Designing an antibody against a helix-turn-helix protein

The target is a helix-turn-helix domain-containing protein from Micrococcaceae: MIVKHIKSDTPPTLPLWPDAAHELGIGRSTAYELVRTNQFPIRVLRLGKKILVSRADLNRYLGIDPDHAA

The starting antibody Fv, numbered sequentially along each chain: VH: EVQLVESGGGVVQPGRSLRLSCAASGFLFSIFTMHWVRQAPGRGLEWVAVILLARGKKHYVDSVKGRFTISRDNSKNTLYLQMNSLRAEDTAVYFCASPLGDSGGGVDYWGQGTLVTVSS VL: DIQMTQSPSSLSASVGDRVTITCRASQSVSNFLNWYQQKPGKAPNLLIFAYDQLGSGVPSRFSGSGSGTEFTLTISSLQPEDFAAYYCLQHESYPYTFGQGTRLEIK

The predicted pose of the binder on its target:
Amino acid sequence: MIVKHIKSDTPPTLPLWPDAAHELGIGRSTAYELVRTNQFPIRVLRLGKKILVSRADLNRYLGIDPDHAA
Amino acid sequence: EVQLVESGGGVVQPGRSLRLSCAASGFLFSIFTMHWVRQAPGRGLEWVAVILLARGKKHYVDSVKGRFTISRDNSKNTLYLQMNSLRAEDTAVYFCASPLGDSGGGVDYWGQGTLVTVSS
Amino acid sequence: DIQMTQSPSSLSASVGDRVTITCRASQSVSNFLNWYQQKPGKAPNLLIFAYDQLGSGVPSRFSGSGSGTEFTLTISSLQPEDFAAYYCLQHESYPYTFGQGTRLEIK
Repeated sequence: MIVKHIKSDTPPTLPLWPDAAHELGIGRSTAYELVRTNQFPIRVLRLGKKILVSRADLNRYLGIDPDHAA
Repeated sequence: EVQLVESGGGVVQPGRSLRLSCAASGFLFSIFTMHWVRQAPGRGLEWVAVILLARGKKHYVDSVKGRFTISRDNSKNTLYLQMNSLRAEDTAVYFCASPLGDSGGGVDYWGQGTLVTVSS
Repeated sequence: DIQMTQSPSSLSASVGDRVTITCRASQSVSNFLNWYQQKPGKAPNLLIFAYDQLGSGVPSRFSGSGSGTEFTLTISSLQPEDFAAYYCLQHESYPYTFGQGTRLEIK
């Protein structure tokens, strides 16, 4: 009998505001201005009018991903 | 306009210390990880250190661990490299670099570099 | 540590030639591979990021390809300003590591 590892599901993306911006410590207008001027430090994903950030990319950038923490 | 300007290089004897500075402008410095990269004369590029955003986590190339300290002052938009116990093999041009741009954590923008020469 | 082996170490070519430079990683670096150009006395400039994406303002004669452990920079038709040093960088894990570099010289 193979026991499957069931891992906690974290959404693969999160909104630019409030989620990603909060983790970067920036306000709403600053976050949107950085995206508009192409100065946001992480690639953004556009789904219609939504601006999203990859959870994995944000973790790597912040240094909480195991590959960057070591 | 994005600018990174390194300073503090010079000629020093082995065993001495130097502190390098990198003045940043034209971007929101406080939310960018920052790197030092060096290049010995006539040689290739060597990544030296990074300072991350998560609680100021830092990583170093093994050859400088315990001797070099990367730090930053966000109120002054300045990155630092404190270099102690300098050795001849630390002789290099030192660049600061930023992941500003599309590379997703690479080193996209570079300063002009500052030369450190360690010789007796 | 991930070792990056770049080949050739030097290369002579003529204006108009097609040139390829290869970078091999000792383990997978996923998409976290950049290429840089450096002219004498200058800082490097980003050419390619995410192994195959053209940097801002970079001429279309430059292209990148590969995956995982093997990556190639191609210059489709050399111009006089392309004679420089070229480096790959893996940024998948710390410490970040550069290839040893390729010096591209005029024949």

All structures and outcomes here are computed, and none has been confirmed by experiment.

The first round combines heavy-chain F27L and K57H with light-chain H91F and Y94D, and this variant is predicted to bind less strongly than the starting design. Previously, heavy-chain Lys57 hydrogen-bonds to the target's Gly63 backbone, while light-chain His91 and Tyr94 engage the target's Arg60 and His68. The variant cannot be placed reliably on the target, so the cause stays open.

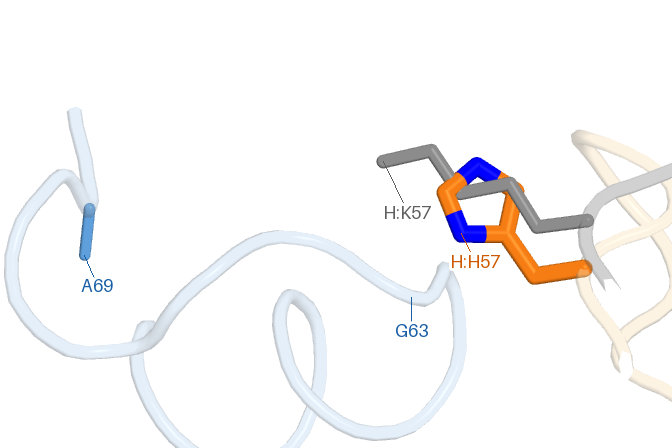
Heavy-chain K57H near target Gly63 and Ala69, with the old side chain gray, the new one orange and target residues blue. Only one of the repeated predictions is pictured each time, with dashes for its possible hydrogen bonds; the description keeps to bonds found in a majority of the models.

Heavy-chain I31V, S103D and G105A together bring a predicted loss of affinity. Ile31 in CDR-H1 rests against the target's Pro41, while the two CDR-H3 positions make no lasting contact. The shorter valine may fill that space less well, but no dependable bound structure emerges to show it.

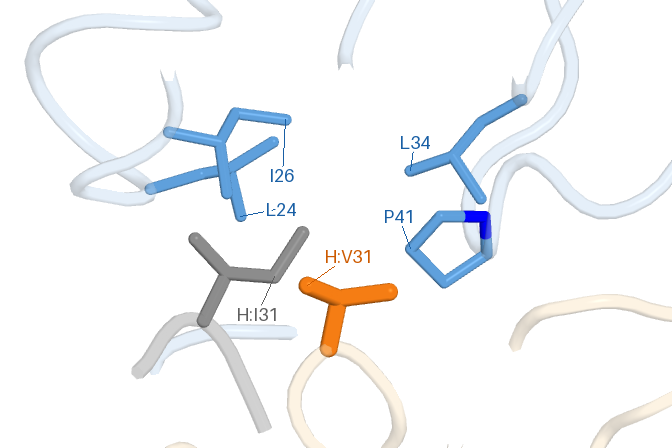
Heavy-chain I31V among target Leu24, Ile26, Leu34 and Pro41.

With heavy-chain I31Q, L53E and D102K, modelled affinity declines from the starting design. Ile31 and Leu53 cover the target's Pro41, Tyr61 and Leu62, and Asp102 grazes its Arg43. Burying polar groups on a greasy surface is usually costly, though the variant's position is too uncertain to confirm this.

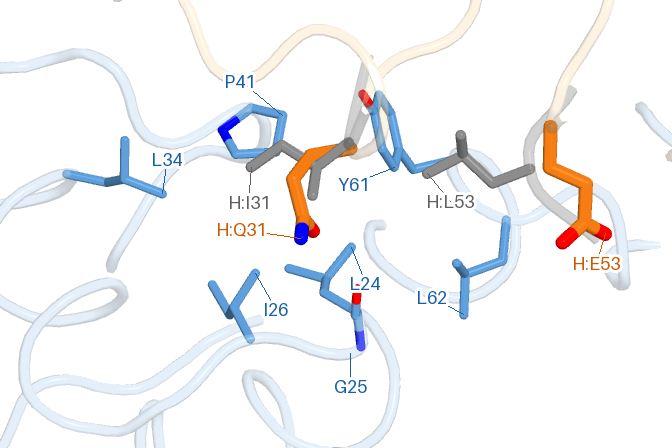
Heavy-chain I31Q and L53E overlaid on the earlier pose, near target Pro41, Tyr61 and Leu62.

Against the target, heavy-chain F27T, F32S and G101Q make for a worse predicted binder, again without a trustworthy pose. Of the original residues, only Phe32 makes substantial contact, lying against the target's Pro41. Losing its ring is a plausible cause, but these mutations cannot be separated.

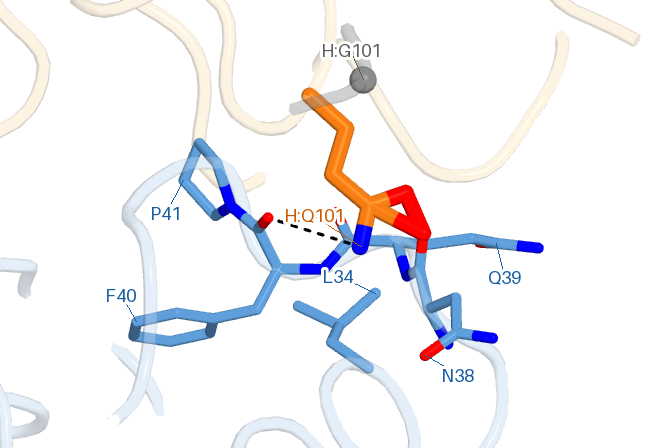
Heavy-chain G101Q near target Gln39, Phe40 and Pro41.

Following heavy-chain D102V with light-chain H91T and E92Y, the antibody is predicted to bind far more strongly. Light-chain Tyr92 keeps the backbone hydrogen bond to the target's Arg60 and adds packing against its His68. Light-chain Thr91 gives up its own bond to Arg60, and heavy-chain Val102 only brushes the target's Arg43. Elsewhere in the heavy chain, Gly105 gains a hydrogen bond to the target's Asn38, while Phe32 loses its bond to target Tyr61 and Leu100 leaves target Gln39. The credit belongs to the set, which becomes the current lead.

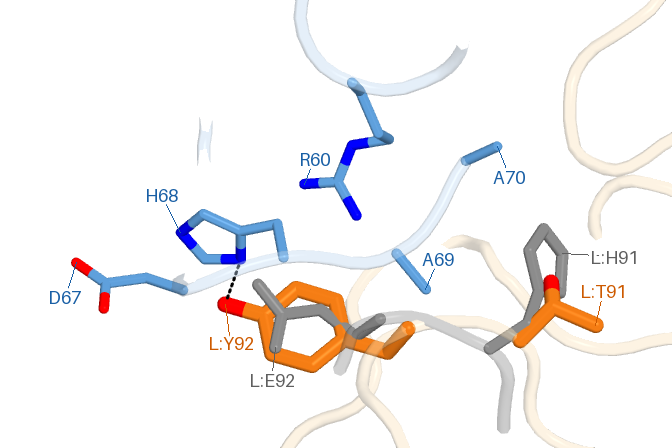
Light-chain E92Y and H91T near target Arg60 and His68.

The variant with heavy-chain S103T and light-chain Y92D, Y94H and Y96F is expected to bind less strongly than the current lead. Light-chain Asp92 forms a salt bridge with the target's Arg60, and heavy-chain Thr103 settles against its Ile42 and Arg43. However, the antibody shifts, losing position 92's packing on target His68 and the bond to target Asn38. An attractive charge pair need not improve the whole interface.

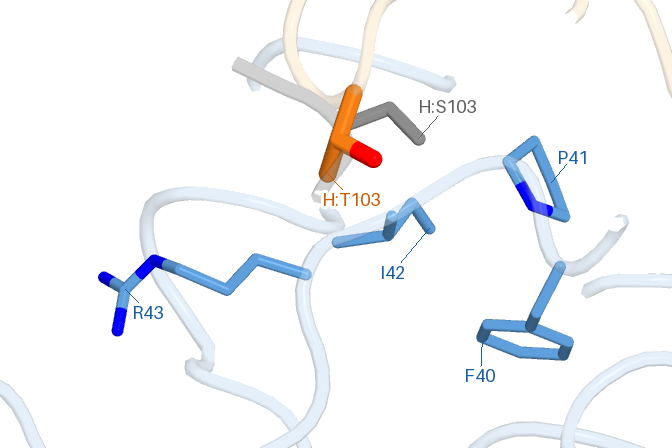
Heavy-chain S103T beside target Phe40, Pro41, Ile42 and Arg43.

Heavy-chain S103D alone has little predicted effect on affinity. Where serine skims the surface, aspartate lies against the target's Arg43 and makes a backbone hydrogen bond to it, but also approaches the target's negative Asp57. Attraction and repulsion may cancel, and the current lead keeps serine.

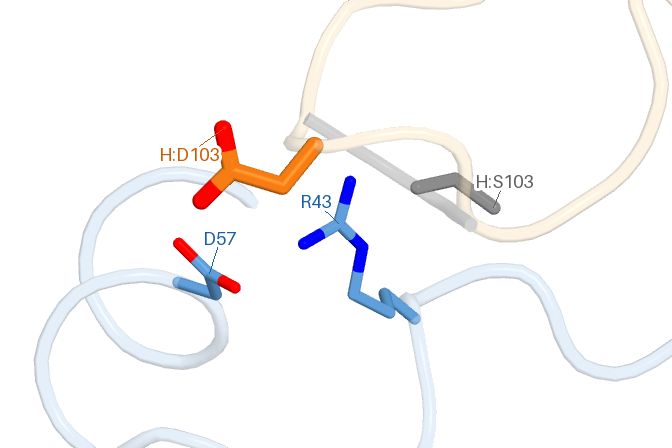
Heavy-chain S103D, with the two designs overlaid, near target Arg43 and Asp57.

For heavy-chain I31V, L53N and K57R, computed affinity falls far below the current lead. Ile31 had covered the target's Ile26 and Pro41, and Leu53 its Tyr61 and Leu62, with Lys57 hardly engaged. No reliable complex is obtained, but reduced nonpolar contact is a reasonable suspicion.

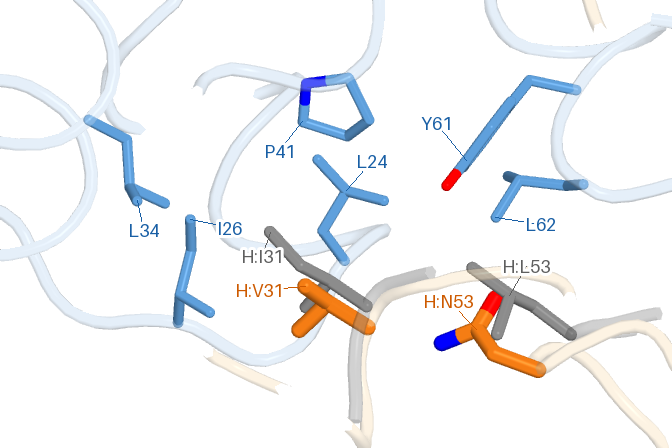
Heavy-chain I31V and L53N overlaid on the earlier pose, near target Ile26, Pro41, Tyr61 and Leu62.

Heavy-chain T33V, K57R and G101I make for a better predicted binder, and all three join the current lead. Val33 preserves threonine's packing and backbone hydrogen bond with the target's Tyr61. Arg57 donates a hydrogen bond to the target's Gly63 backbone, which lysine was only grazing, and Ile101 has no persistent contact here. Arginine's reach may help, although its share is not isolated.

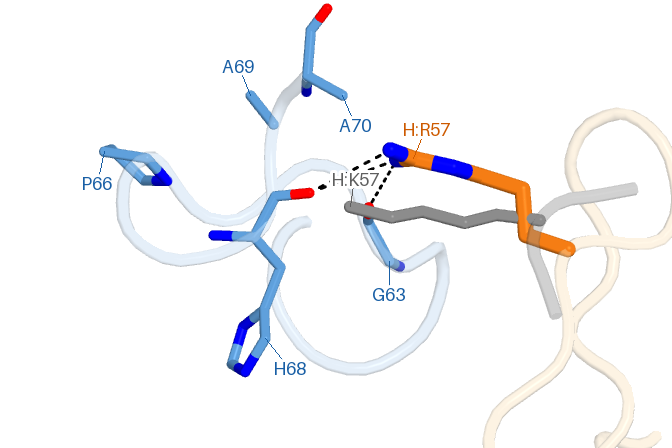
Heavy-chain K57R near target Gly63, Pro66 and His68.

Following heavy-chain G104S, the antibody is expected to bind about as strongly as before. Serine adds a hydrogen bond to the target's Phe40 backbone, where glycine only skirts the neighboring residues. The new bond may merely replace one to water, and the mutation is not kept.

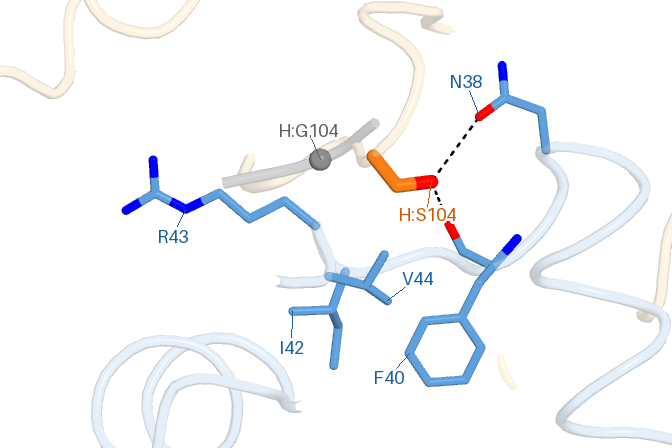
Heavy-chain G104S, with the two designs overlaid, near target Phe40, Ile42 and Arg43.

The heavy-chain G105A variant is predicted to bind less strongly, so glycine stays. Both residues touch the target's Asn38 lightly, and alanine loses a faint contact with its Phe40. That explains little; perhaps CDR-H3 needs a backbone shape that glycine adopts more easily.

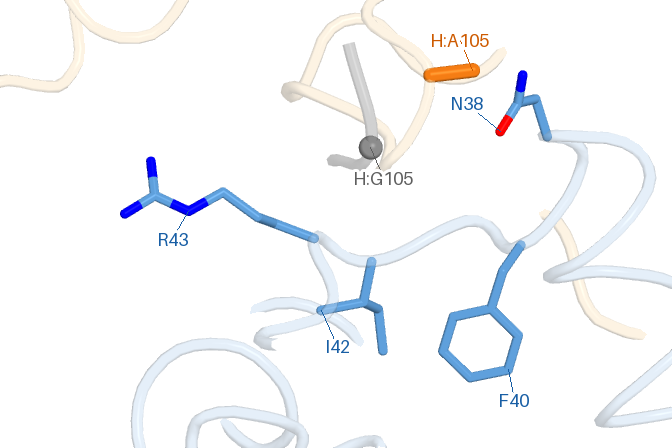
Heavy-chain G105A near target Asn38 and Phe40.

Heavy-chain I31L, L52E and G104E with light-chain Y92L bring a large predicted loss of affinity. Yet heavy-chain Leu31 extends its packing to the target's Leu24, and Glu104 gains hydrogen bonds and a salt bridge to the target's Arg46. Light-chain Leu92 retains the bond to target Arg60. The contacts do not explain the loss, though heavy-chain Glu52 puts a charge where leucine bordered the target's hydrophobic Tyr61 and Leu62.

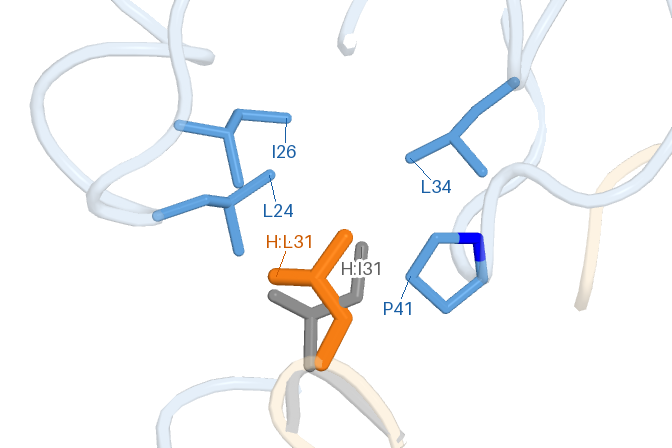
Heavy-chain I31L among target Leu24, Ile26, Leu34 and Pro41.

With heavy-chain L52Y, modelled affinity improves on the current lead. Leucine in this CDR-H2 position scarcely reaches the target's Tyr61, Leu62 and Gly63, whereas tyrosine lies firmly against them. As a lone mutation it earns the credit, presumably because its broad ring covers more of this patch. It is carried forward.

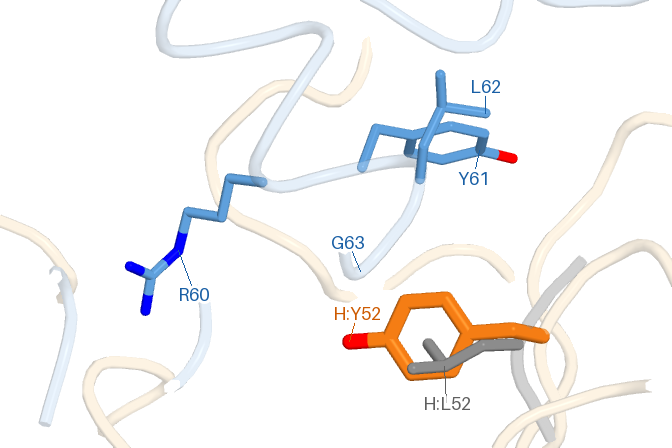
Heavy-chain L52Y beside target Tyr61, Leu62 and Gly63.

Heavy-chain L53F and V107T with light-chain F32Y and Y92Q make for a better predicted binder. Heavy-chain Phe53 covers the target's Leu62 as well as Tyr61, where leucine in the current lead reaches only Tyr61, and Thr107 stays peripheral. Light-chain Tyr32 and Gln92 preserve the packing and backbone hydrogen bond with the target's Arg60. The wider aromatic contact is a plausible contributor, and all four mutations are kept.

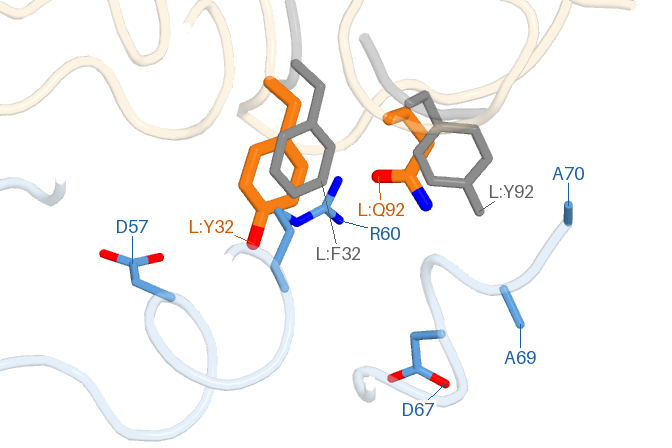
Light-chain Y92Q and F32Y near target Asp57, Arg60 and Asp67.

Following heavy-chain F32T, the antibody is predicted to bind far more weakly. Phenylalanine presses against the target's Pro41, while threonine only grazes its Tyr61. Light-chain Gln92 also loses its bond to the target's Arg60, suggesting that the ring helps seat the whole antibody.

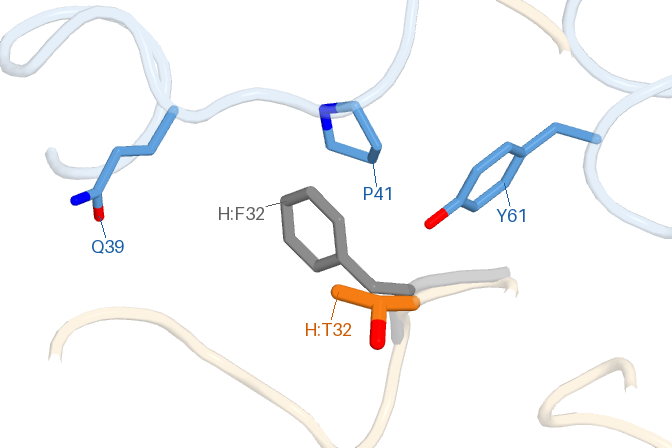
Heavy-chain F32T near target Gln39, Pro41 and Tyr61.

The variant with heavy-chain F32L and light-chain Y32E and Y96A is expected to bind far less strongly than the current lead. Heavy-chain Leu32 misses the target's Pro41, light-chain Glu32 barely meets its Arg60 despite their opposite charges, and light-chain Ala96 loses tyrosine's hydrogen bond and packing with its His68. The antibody shifts, and new CDR-H3 contacts apparently cannot make up for the missing rings.

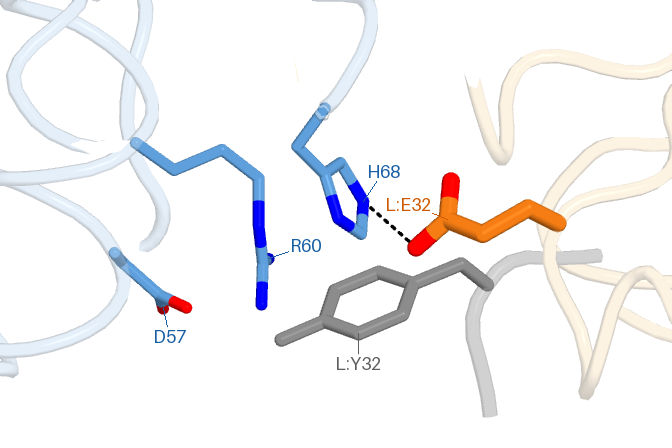
Light-chain Y32E near target Asp57, Arg60 and His68.

The best design comes from round fourteen and is predicted to bind far more strongly than the start. It carries heavy-chain T33V, L52Y, L53F, K57R, G101I, D102V and V107T, with light-chain F32Y, H91T and E92Q.

Its sequence is: VH: EVQLVESGGGVVQPGRSLRLSCAASGFLFSIFVMHWVRQAPGRGLEWVAVIYFARGRKHYVDSVKGRFTISRDNSKNTLYLQMNSLRAEDTAVYFCASPLIVSGGGTDYWGQGTLVTVSS VL: DIQMTQSPSSLSASVGDRVTITCRASQSVSNYLNWYQQKPGKAPNLLIFAYDQLGSGVPSRFSGSGSGTEFTLTISSLQPEDFAAYYCLQTQSYPYTFGQGTRLEIK

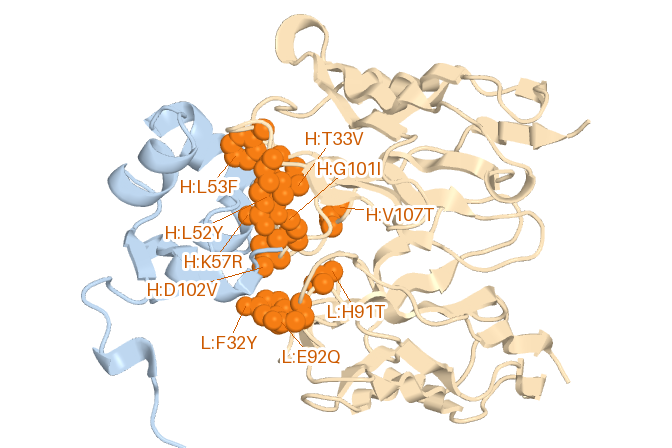
The whole complex, with the target pale blue, the antibody pale orange and side chains that differ from the start as orange spheres.

The predictions favor nonpolar and aromatic cover over the target's Pro41, Tyr61 and Leu62. Single mutations support phenylalanine at heavy-chain 32 and tyrosine at 52. Heavy-chain Ile31, Val33 and Phe53 complete this surface, on evidence from grouped changes, and Arg57 bonds to the target's Gly63 backbone. In CDR-H3, Ile101 and Val102 end up supplying further packing, while glycine is preferred to alanine at 105, beside the target's Asn38.

In the light chain, the favored design sets Tyr32 against the target's Arg60, backbone hydrogen bonds from positions 91 and 92 to that same arginine, and Tyr94 and Tyr96 against the target's His68. The models argue against shrinking the contacting rings or putting charged or small polar side chains on the hydrophobic patch. Extra polar contacts at heavy-chain 103 and 104 bring no predicted gain, and new salt bridges appear only in variants expected to bind more weakly.